Lecture notes: an antibody Fv on a small bacterial helical protein

The surface covered by the binder lies mostly on two helices of the target. The first offers Asn10, Ile11, Ser14 and Ser15; the second offers Cys59, Ile62, Asn63, Ile66 and Arg70. Chain-start residues Met1 and Leu3 lie close by, and a loop carrying Pro18 and Arg20 forms one edge. The site is therefore a greasy patch with polar and positively charged surroundings. The target is a DUF1652 domain-containing protein from Pseudomonas.

Target sequence: MFLSALELRNIIESSFLPKRCQCTLTPELSMTIKVYSDRETDHLDLIKTGIDAKHLNGCREINELITELREDMQKRADVQPLHPDRKAL

The binder is an antibody Fv. In the starting design, VH does most of the work: Leu31 and Phe54 cover greasy residues, His53 and Tyr101 hydrogen-bond to the first helix, and Glu57 forms a salt bridge with Arg70. VL adds Phe32 on Arg20 and Leu94 on Pro18.

Starting design, VH then VL: VH: QVQLVESGGNVVQPGRSLRLSCTASGFTFELYNMHWVRQAPDKGLEWVAIIIHFSGEKFYADSVKGRFTISRDNSKDTLYLQMNSLRAEDTAVYYCAKEDYTESASGHMNVWGQGTTVTVSS VL: DIQMTQSPSTLSASVGDRVTITCRASQSISDFLAWYQQKPGKAPKLLIYKASSLQSGVPSRFSGSGSGTEFTLTISGLQPDDFATYYCQQQFGLGTFGQGTKVEIK

Residues are numbered sequentially along each chain. Every structure and every effect reported here is computed by a prediction model, not measured. Each variant is made from the running best and replaces it only if predicted to bind better.

1. The VH alanine 105 to methionine (CDR-H3) and VL phenylalanine 92 to isoleucine (CDR-L3) change seems to hurt predicted binding badly, so the running best stays. Ala105 packed on target Asn10, and Phe92 made slight contact with Pro18 and Arg20. Neither new side chain has a reliable modelled position. Methionine's extra bulk may be hard to fit at 105, but the two mutations are not separated.

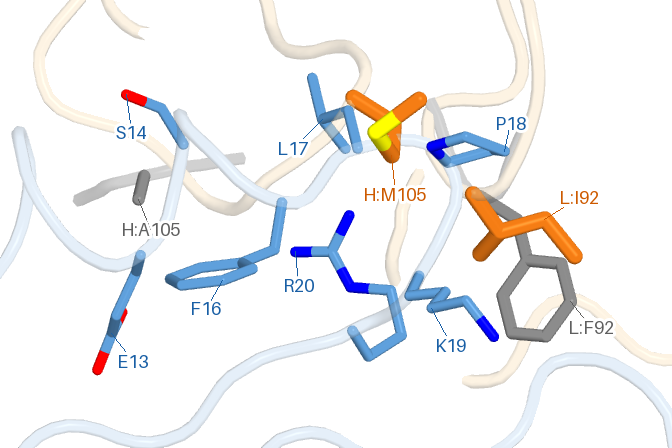
VH alanine 105 to methionine and VL phenylalanine 92 to isoleucine, laid onto the earlier pose, with old side chains gray, new ones orange and target residues, including Glu13, Ser14, Pro18 and Arg20, blue. Each close-up shows one of several predicted models, with close polar atoms joined by dashes; the discussion ignores those that don't recur across predictions.

2. With VH histidine 53 to asparagine (CDR-H2) and VH tyrosine 101 to isoleucine (CDR-H3), the binder is predicted to bind the target much more readily, and this variant becomes the running best. His53 had packed on Ile11 and Ser15 and hydrogen-bonded around Ser14; Asn53 only packs on Ser15. Tyr101 loses its hydrogen bond to Ser14, while Ile101 packs on Glu7, Asn10 and Ile11 and keeps the backbone hydrogen bond to Asn10. Greasy isoleucine may suit Ile11, though the contacts alone do not explain so large a gain, nor show which mutation brings it.

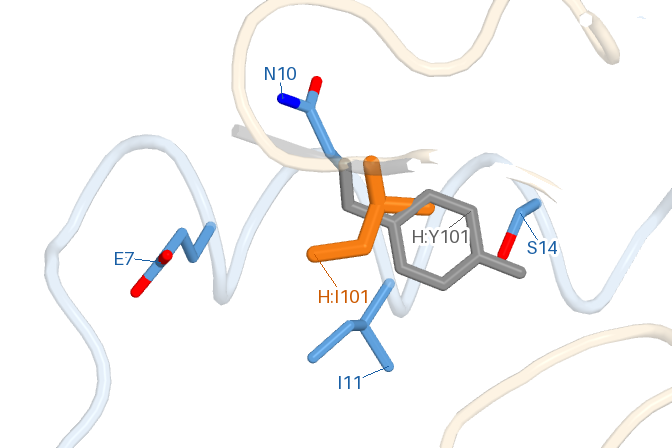
VH tyrosine 101 to isoleucine, with target residues Glu7, Asn10, Ile11 and Ser14.

3. Under VH asparagine 53 to tyrosine (CDR-H2) and VL leucine 94 to isoleucine (CDR-L3), predicted binding to the target is much worse; the running best stays. Tyr53 leaves Ser15 for Ile11, while Ile94 still packs on Pro18. The whole pose shifts, and VH Leu31 loses Met1 and Ile11. Tyrosine is far larger than asparagine and may push the loop away, although the pair was tested together.

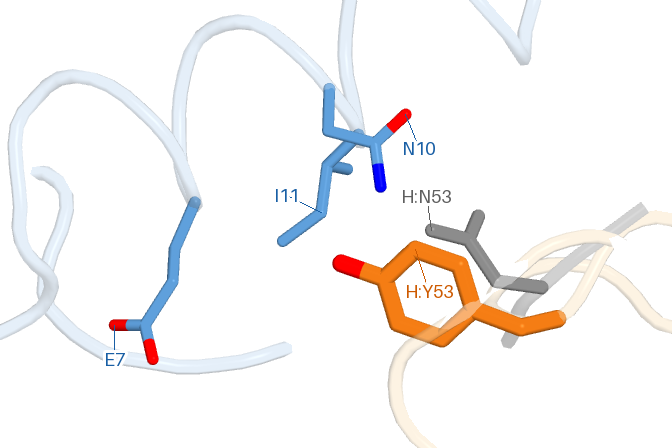
VH asparagine 53 to tyrosine, with the old binder laid onto the new pose and target residues Glu7, Asn10 and Ile11.

4. It seems that the variant with VH isoleucine 52 to valine (CDR-H2) and VH alanine 105 to serine (CDR-H3) binds the target less strongly than the running best, by prediction, and it is dropped. Ile52 packed on Ser15 and Leu17; Val52 keeps only light contact with Ser14 and Leu17. Ala105 packed on Asn10 and Ser14 with a backbone hydrogen bond to Asn10; Ser105 has one to Arg9 instead. Shorter valine may fill the space less well, but serine's share is unknown.

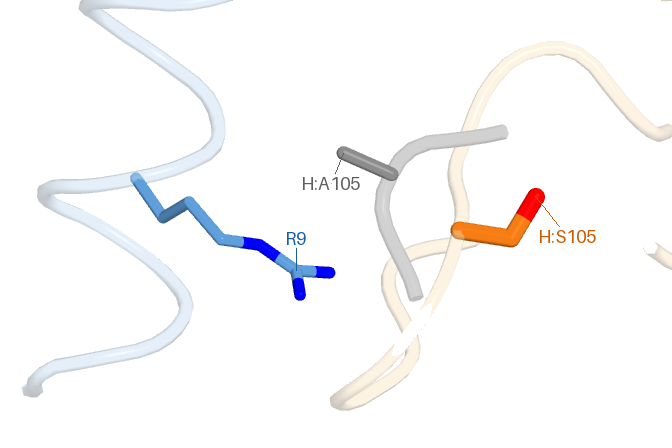
VH alanine 105 to serine, with the old binder laid onto the new pose and target residue Arg9.

5. The VH phenylalanine 54 to tryptophan (CDR-H2) variant was built from the running best. Toward the target, it is predicted to be much the weaker binder, and the running best stays. Phe54 packed on Ile62, Asn63 and Ile66. Trp54 reaches Ile11, Cys59 and Ile62 and hydrogen-bonds to Asn63, but loses Ile66. The larger ring system probably does not fit where phenylalanine did.

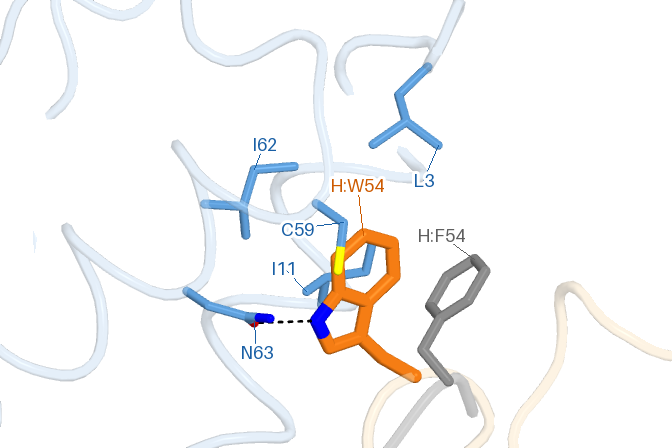
VH phenylalanine 54 to tryptophan, with the old binder laid onto the new pose and target residues Leu3, Ile11, Cys59, Ile62 and Asn63.

6. The VH leucine 31 to phenylalanine (CDR-H1) change seems to hurt predicted binding, and the running best stays. Leu31 packed on Met1, Leu3, Ile11 and Cys59; Phe31 keeps all but Met1. Elsewhere, VL Phe32 no longer packs on Arg20, despite some new hydrogen bonds. The stiff ring may settle less easily among these residues than flexible leucine.

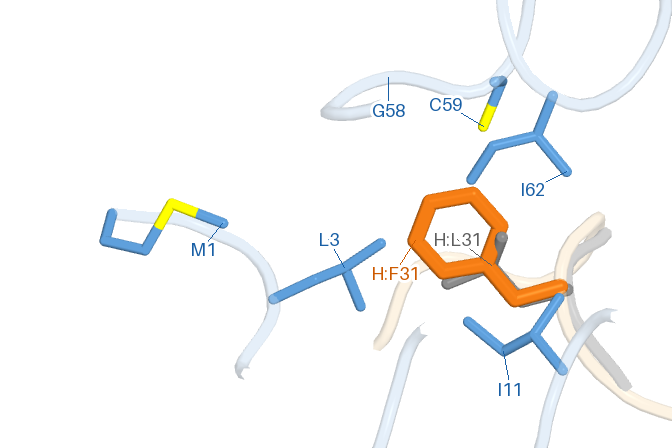
VH leucine 31 to phenylalanine, with target residues Met1, Leu3, Ile11, Gly58, Cys59 and Ile62.

7. With VL phenylalanine 32 to tryptophan (CDR-L1), the binder is predicted to bind the target more readily, and this variant becomes the running best. Both side chains pack on Arg20, and VH Ala105 now also packs on Glu13. Tryptophan's broader aromatic surface probably covers the positively charged arginine better.

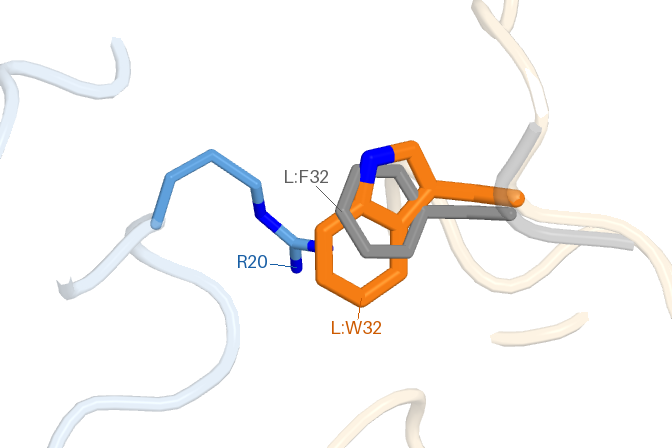
VL phenylalanine 32 to tryptophan, with target residue Arg20.

8. Under VH glutamate 99 to isoleucine (CDR-H3), VL glutamine 91 to tryptophan and VL phenylalanine 92 to tyrosine (both CDR-L3), predicted binding to the target is better, and this becomes the running best. Glu99 only grazed Ser14 and Leu17, and Ile99 has no lasting contact. Trp91 loses Gln91's backbone hydrogen bond to Arg20. Tyr92, however, both packs on and hydrogen-bonds to Arg20, where Phe92 had slight contact. The pose shifts: VH Tyr32 now packs on and hydrogen-bonds to Glu7, while Ile101 leaves Glu7 and Asn10. Tyrosine's ring and hydroxyl may suit Arg20, but the gain belongs to the three together.

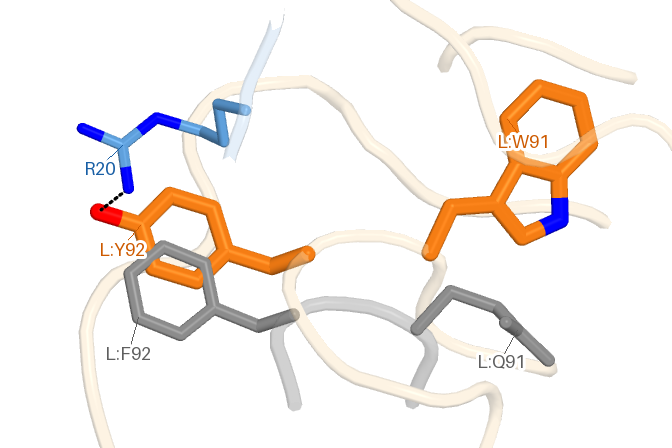
VL phenylalanine 92 to tyrosine and VL glutamine 91 to tryptophan, with target residue Arg20.

9. It seems that the variant with VH aspartate 100 to valine (CDR-H3) and VL tyrosine 92 to tryptophan (CDR-L3) binds the target about as strongly as the running best, by prediction, so the running best stays. Asp100 hydrogen-bonded to Asn10; Val100 packs on it. Trp92 still packs on Arg20, now with a backbone hydrogen bond. VH Tyr32 loses Glu7, while VH Met109 gains Glu7 and Asn10. Gains and losses may simply offset.

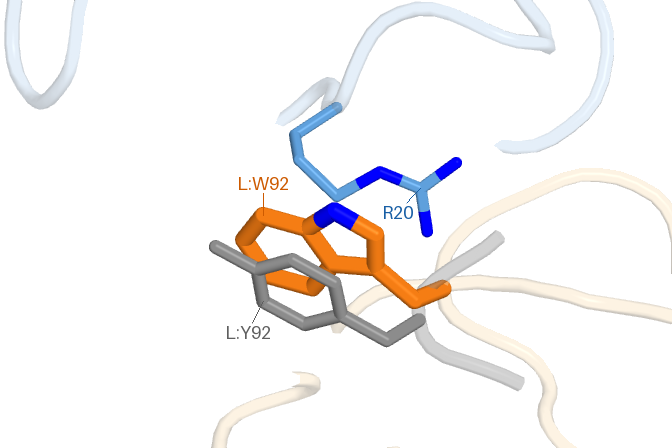
VL tyrosine 92 to tryptophan, with target residue Arg20.

10. The variant with VH glutamate 103 to histidine (CDR-H3) and VL tryptophan 32 to glutamate (CDR-L1) was built from the running best. Toward the target, it is predicted to be neither stronger nor weaker, and the running best stays. Glu103's backbone hydrogen bond to Glu13 fades to slight contact. Glu32 still packs on Arg20 and adds a salt bridge, so opposite charge may stand in for tryptophan's aromatic surface.

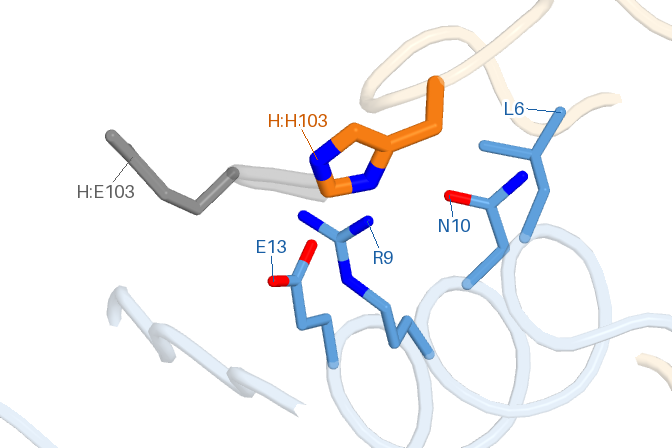
VH glutamate 103 to histidine, with the old binder laid onto the new pose and target residues Leu6, Arg9, Asn10 and Glu13.

11. The VH tyrosine 32 to alanine (CDR-H1), VH phenylalanine 54 to glutamate (CDR-H2) and VH glutamate 103 to methionine (CDR-H3) change seems to hurt predicted binding badly; the running best stays. Tyr32 met Glu7 and Ile11, Phe54 covered Ile62, Asn63 and Ile66, and Glu103 made its backbone hydrogen bond to Glu13. None of the replacements is placed reliably. A charged glutamate is a poor match for Ile62 and Ile66, though the three effects cannot be separated.

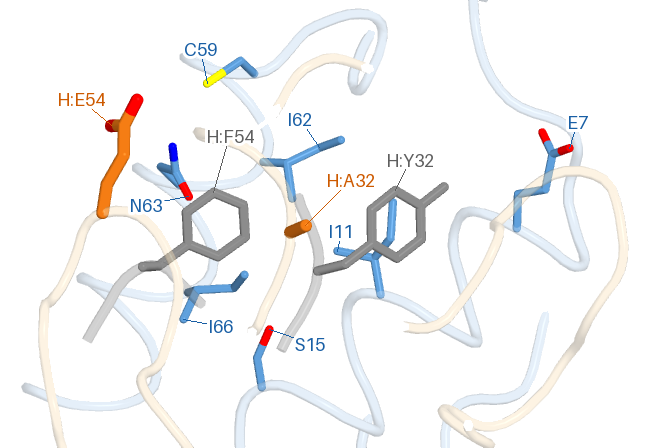
VH phenylalanine 54 to glutamate and VH tyrosine 32 to alanine, with target residues including Glu7, Ile11, Ile62 and Ile66.

12. With VH isoleucine 101 to valine (CDR-H3), the binder is predicted to bind the target less readily, and the running best stays. Ile101 packed on Leu17; Val101 packs on Glu7 and Asn10 instead. Tyr32's packing on Glu7, Asn33's on Ser14 and Thr102's hydrogen bond to Asn10 are lost. Valine is probably too short to hold the Leu17 contact.

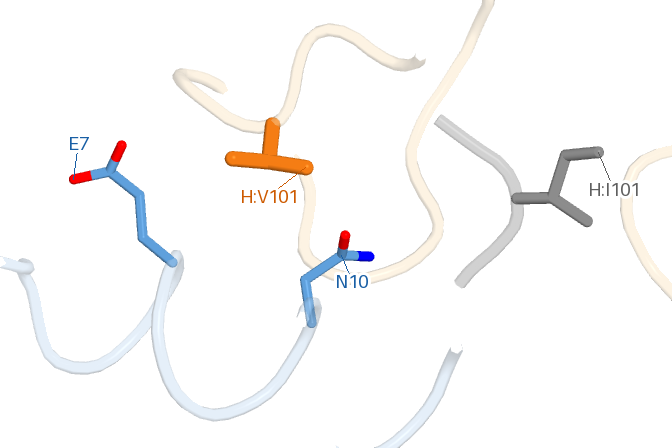
VH isoleucine 101 to valine, with the old binder laid onto the new pose and target residues Glu7 and Asn10.

13. Under VH asparagine 33 to serine (CDR-H1), predicted binding to the target is essentially unaffected, so the running best stays. Asn33 packed on Ser14 and hydrogen-bonded to its backbone; Ser33 keeps a hydrogen bond to Ser14. Tyr32 loses Glu7, while Asn53 gains hydrogen bonds to the backbones of Ile11 and Ser15. A small polar side chain seems sufficient here.

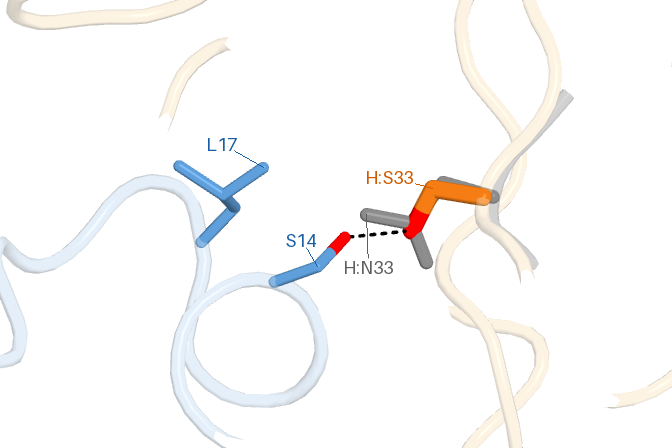
VH asparagine 33 to serine, with target residues Ser14 and Leu17.

14. It seems that the variant with VH tyrosine 32 to glutamate (CDR-H1), VH glutamate 57 to valine (CDR-H2) and VH aspartate 100 to asparagine (CDR-H3) binds the target much less strongly than the running best, by prediction, and it is dropped. Glu32 and Val57 have no lasting contact, and Asn100 only grazes Asn10. Uncharged valine cannot keep Glu57's salt bridge with Arg70, which may be part of the loss; the shares are unknown.

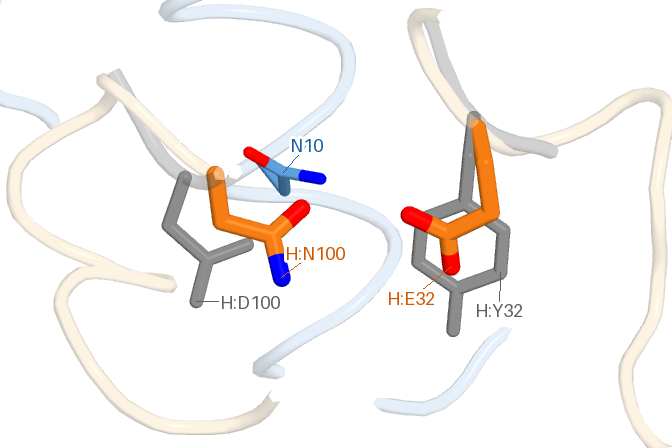
VH tyrosine 32 to glutamate and VH aspartate 100 to asparagine, with the old binder laid onto the new pose and target residue Asn10.

15. The variant with VH asparagine 33 to serine (CDR-H1), VH methionine 109 to asparagine (CDR-H3) and VL glycine 93 to serine (CDR-L3) was built from the running best. Toward the target, it is predicted to be neither stronger nor weaker, and the running best stays. Ser33 again hydrogen-bonds to Ser14. Residue 109 stays at the fringe near Glu7, and Ser93 only grazes Pro18, so these two probably matter little.

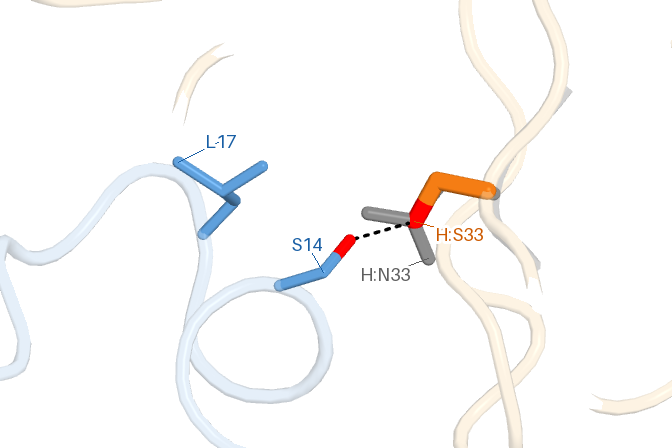
VH asparagine 33 to serine, with target residues Ser14 and Leu17.

16. The VH leucine 31 to phenylalanine and VH tyrosine 32 to phenylalanine (both CDR-H1) change seems to hurt predicted binding; the running best stays. Phe31 touches more than Leu31 did, adding Met1, Gly58 and Ile62, yet Phe32 loses Glu7 and Ile11. CDR-H3 also rearranges, and Thr102 leaves Asn10 and Ser14. Phenylalanine 31 was also weaker alone, so its extra contacts probably do not signal a better fit.

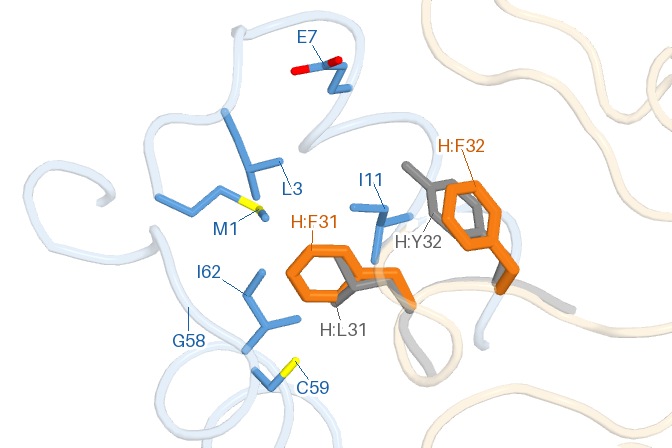
VH leucine 31 to phenylalanine and VH tyrosine 32 to phenylalanine, with target residues including Leu3, Glu7, Ile11, Cys59 and Ile62.

17. With VH asparagine 33 to methionine (CDR-H1), VH isoleucine 52 to serine and VH phenylalanine 54 to isoleucine (both CDR-H2), the binder is predicted to bind the target much less readily, and the running best stays. The old residues met Ser14, Ser15 and the Ile62 to Ile66 patch respectively; the new ones have no dependable positions. Methionine cannot replace asparagine's hydrogen bond to Ser14, but no single mutation can be blamed.

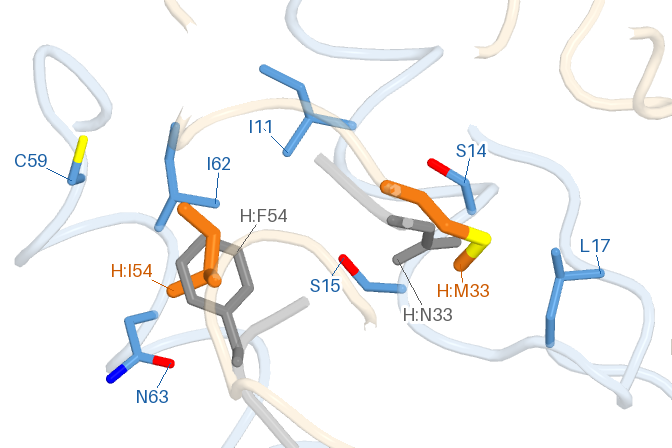
VH phenylalanine 54 to isoleucine and VH asparagine 33 to methionine, with target residues including Ser14, Ser15, Ile62 and Asn63.

18. Under VH phenylalanine 54 to tyrosine (CDR-H2), predicted binding to the target is much worse, and the running best stays. Tyr54 leaves Ile62 and Asn63, packs on Ile66, Thr67 and Arg70, and hydrogen-bonds to Thr67. Asn33, Asn53 and Ser55 all lose packing. The added polar hydroxyl probably does not suit this greasy pocket.

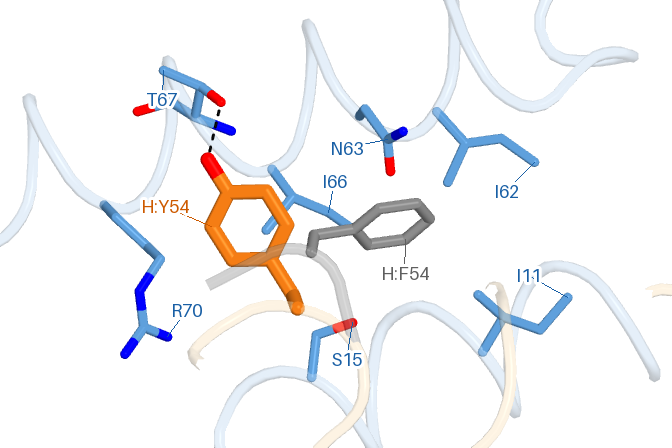
VH phenylalanine 54 to tyrosine, with target residues including Ile62, Asn63, Ile66, Thr67 and Arg70.

The overall best is the eighth variant, predicted to bind much more strongly than the starting design. It carries VH Asn53, Ile99 and Ile101, and VL Trp32, Trp91 and Tyr92.

Final design, VH then VL: VH: QVQLVESGGNVVQPGRSLRLSCTASGFTFELYNMHWVRQAPDKGLEWVAIIINFSGEKFYADSVKGRFTISRDNSKDTLYLQMNSLRAEDTAVYYCAKIDITESASGHMNVWGQGTTVTVSS VL: DIQMTQSPSTLSASVGDRVTITCRASQSISDWLAWYQQKPGKAPKLLIYKASSLQSGVPSRFSGSGSGTEFTLTISGLQPDDFATYYCQQWYGLGTFGQGTKVEIK

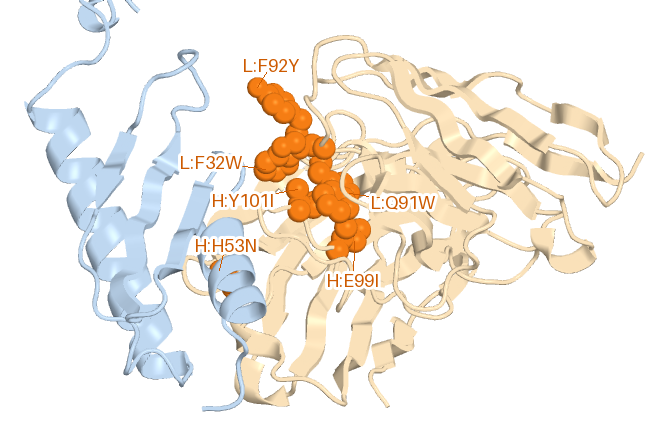
The whole final complex, with the target pale blue, the binder pale orange, and the side chains that differ from the start shown as orange spheres.

What does this target want from a binder? The predictions most clearly favor phenylalanine at VH 54, against Ile62, Asn63 and Ile66. Tryptophan and tyrosine each fail there alone, and glutamate and isoleucine appear only in failing combinations. Leucine at VH 31 is favored over phenylalanine beside Leu3, Ile11 and Cys59, and isoleucine at VH 101 over valine.

Next to Ser14, VH 33 needs only a small polar side chain: asparagine and serine do equally well. At VH 53, asparagine beside Ser15 is the safer choice, and bulky tyrosine is best avoided, though neither was tested alone. Keeping isoleucine at VH 52, a small residue at VH 105 and glutamate at VH 57, facing Arg70, also seems prudent, with the same doubt.

Around Arg20, VL can offer an aromatic or a negative charge. Tryptophan at VL 32 improves on phenylalanine, and glutamate appears to hold level. Tyrosine or tryptophan serves at VL 92. Finally, counting contacts is not enough: several variants gain hydrogen bonds or packing and are still predicted to bind less well.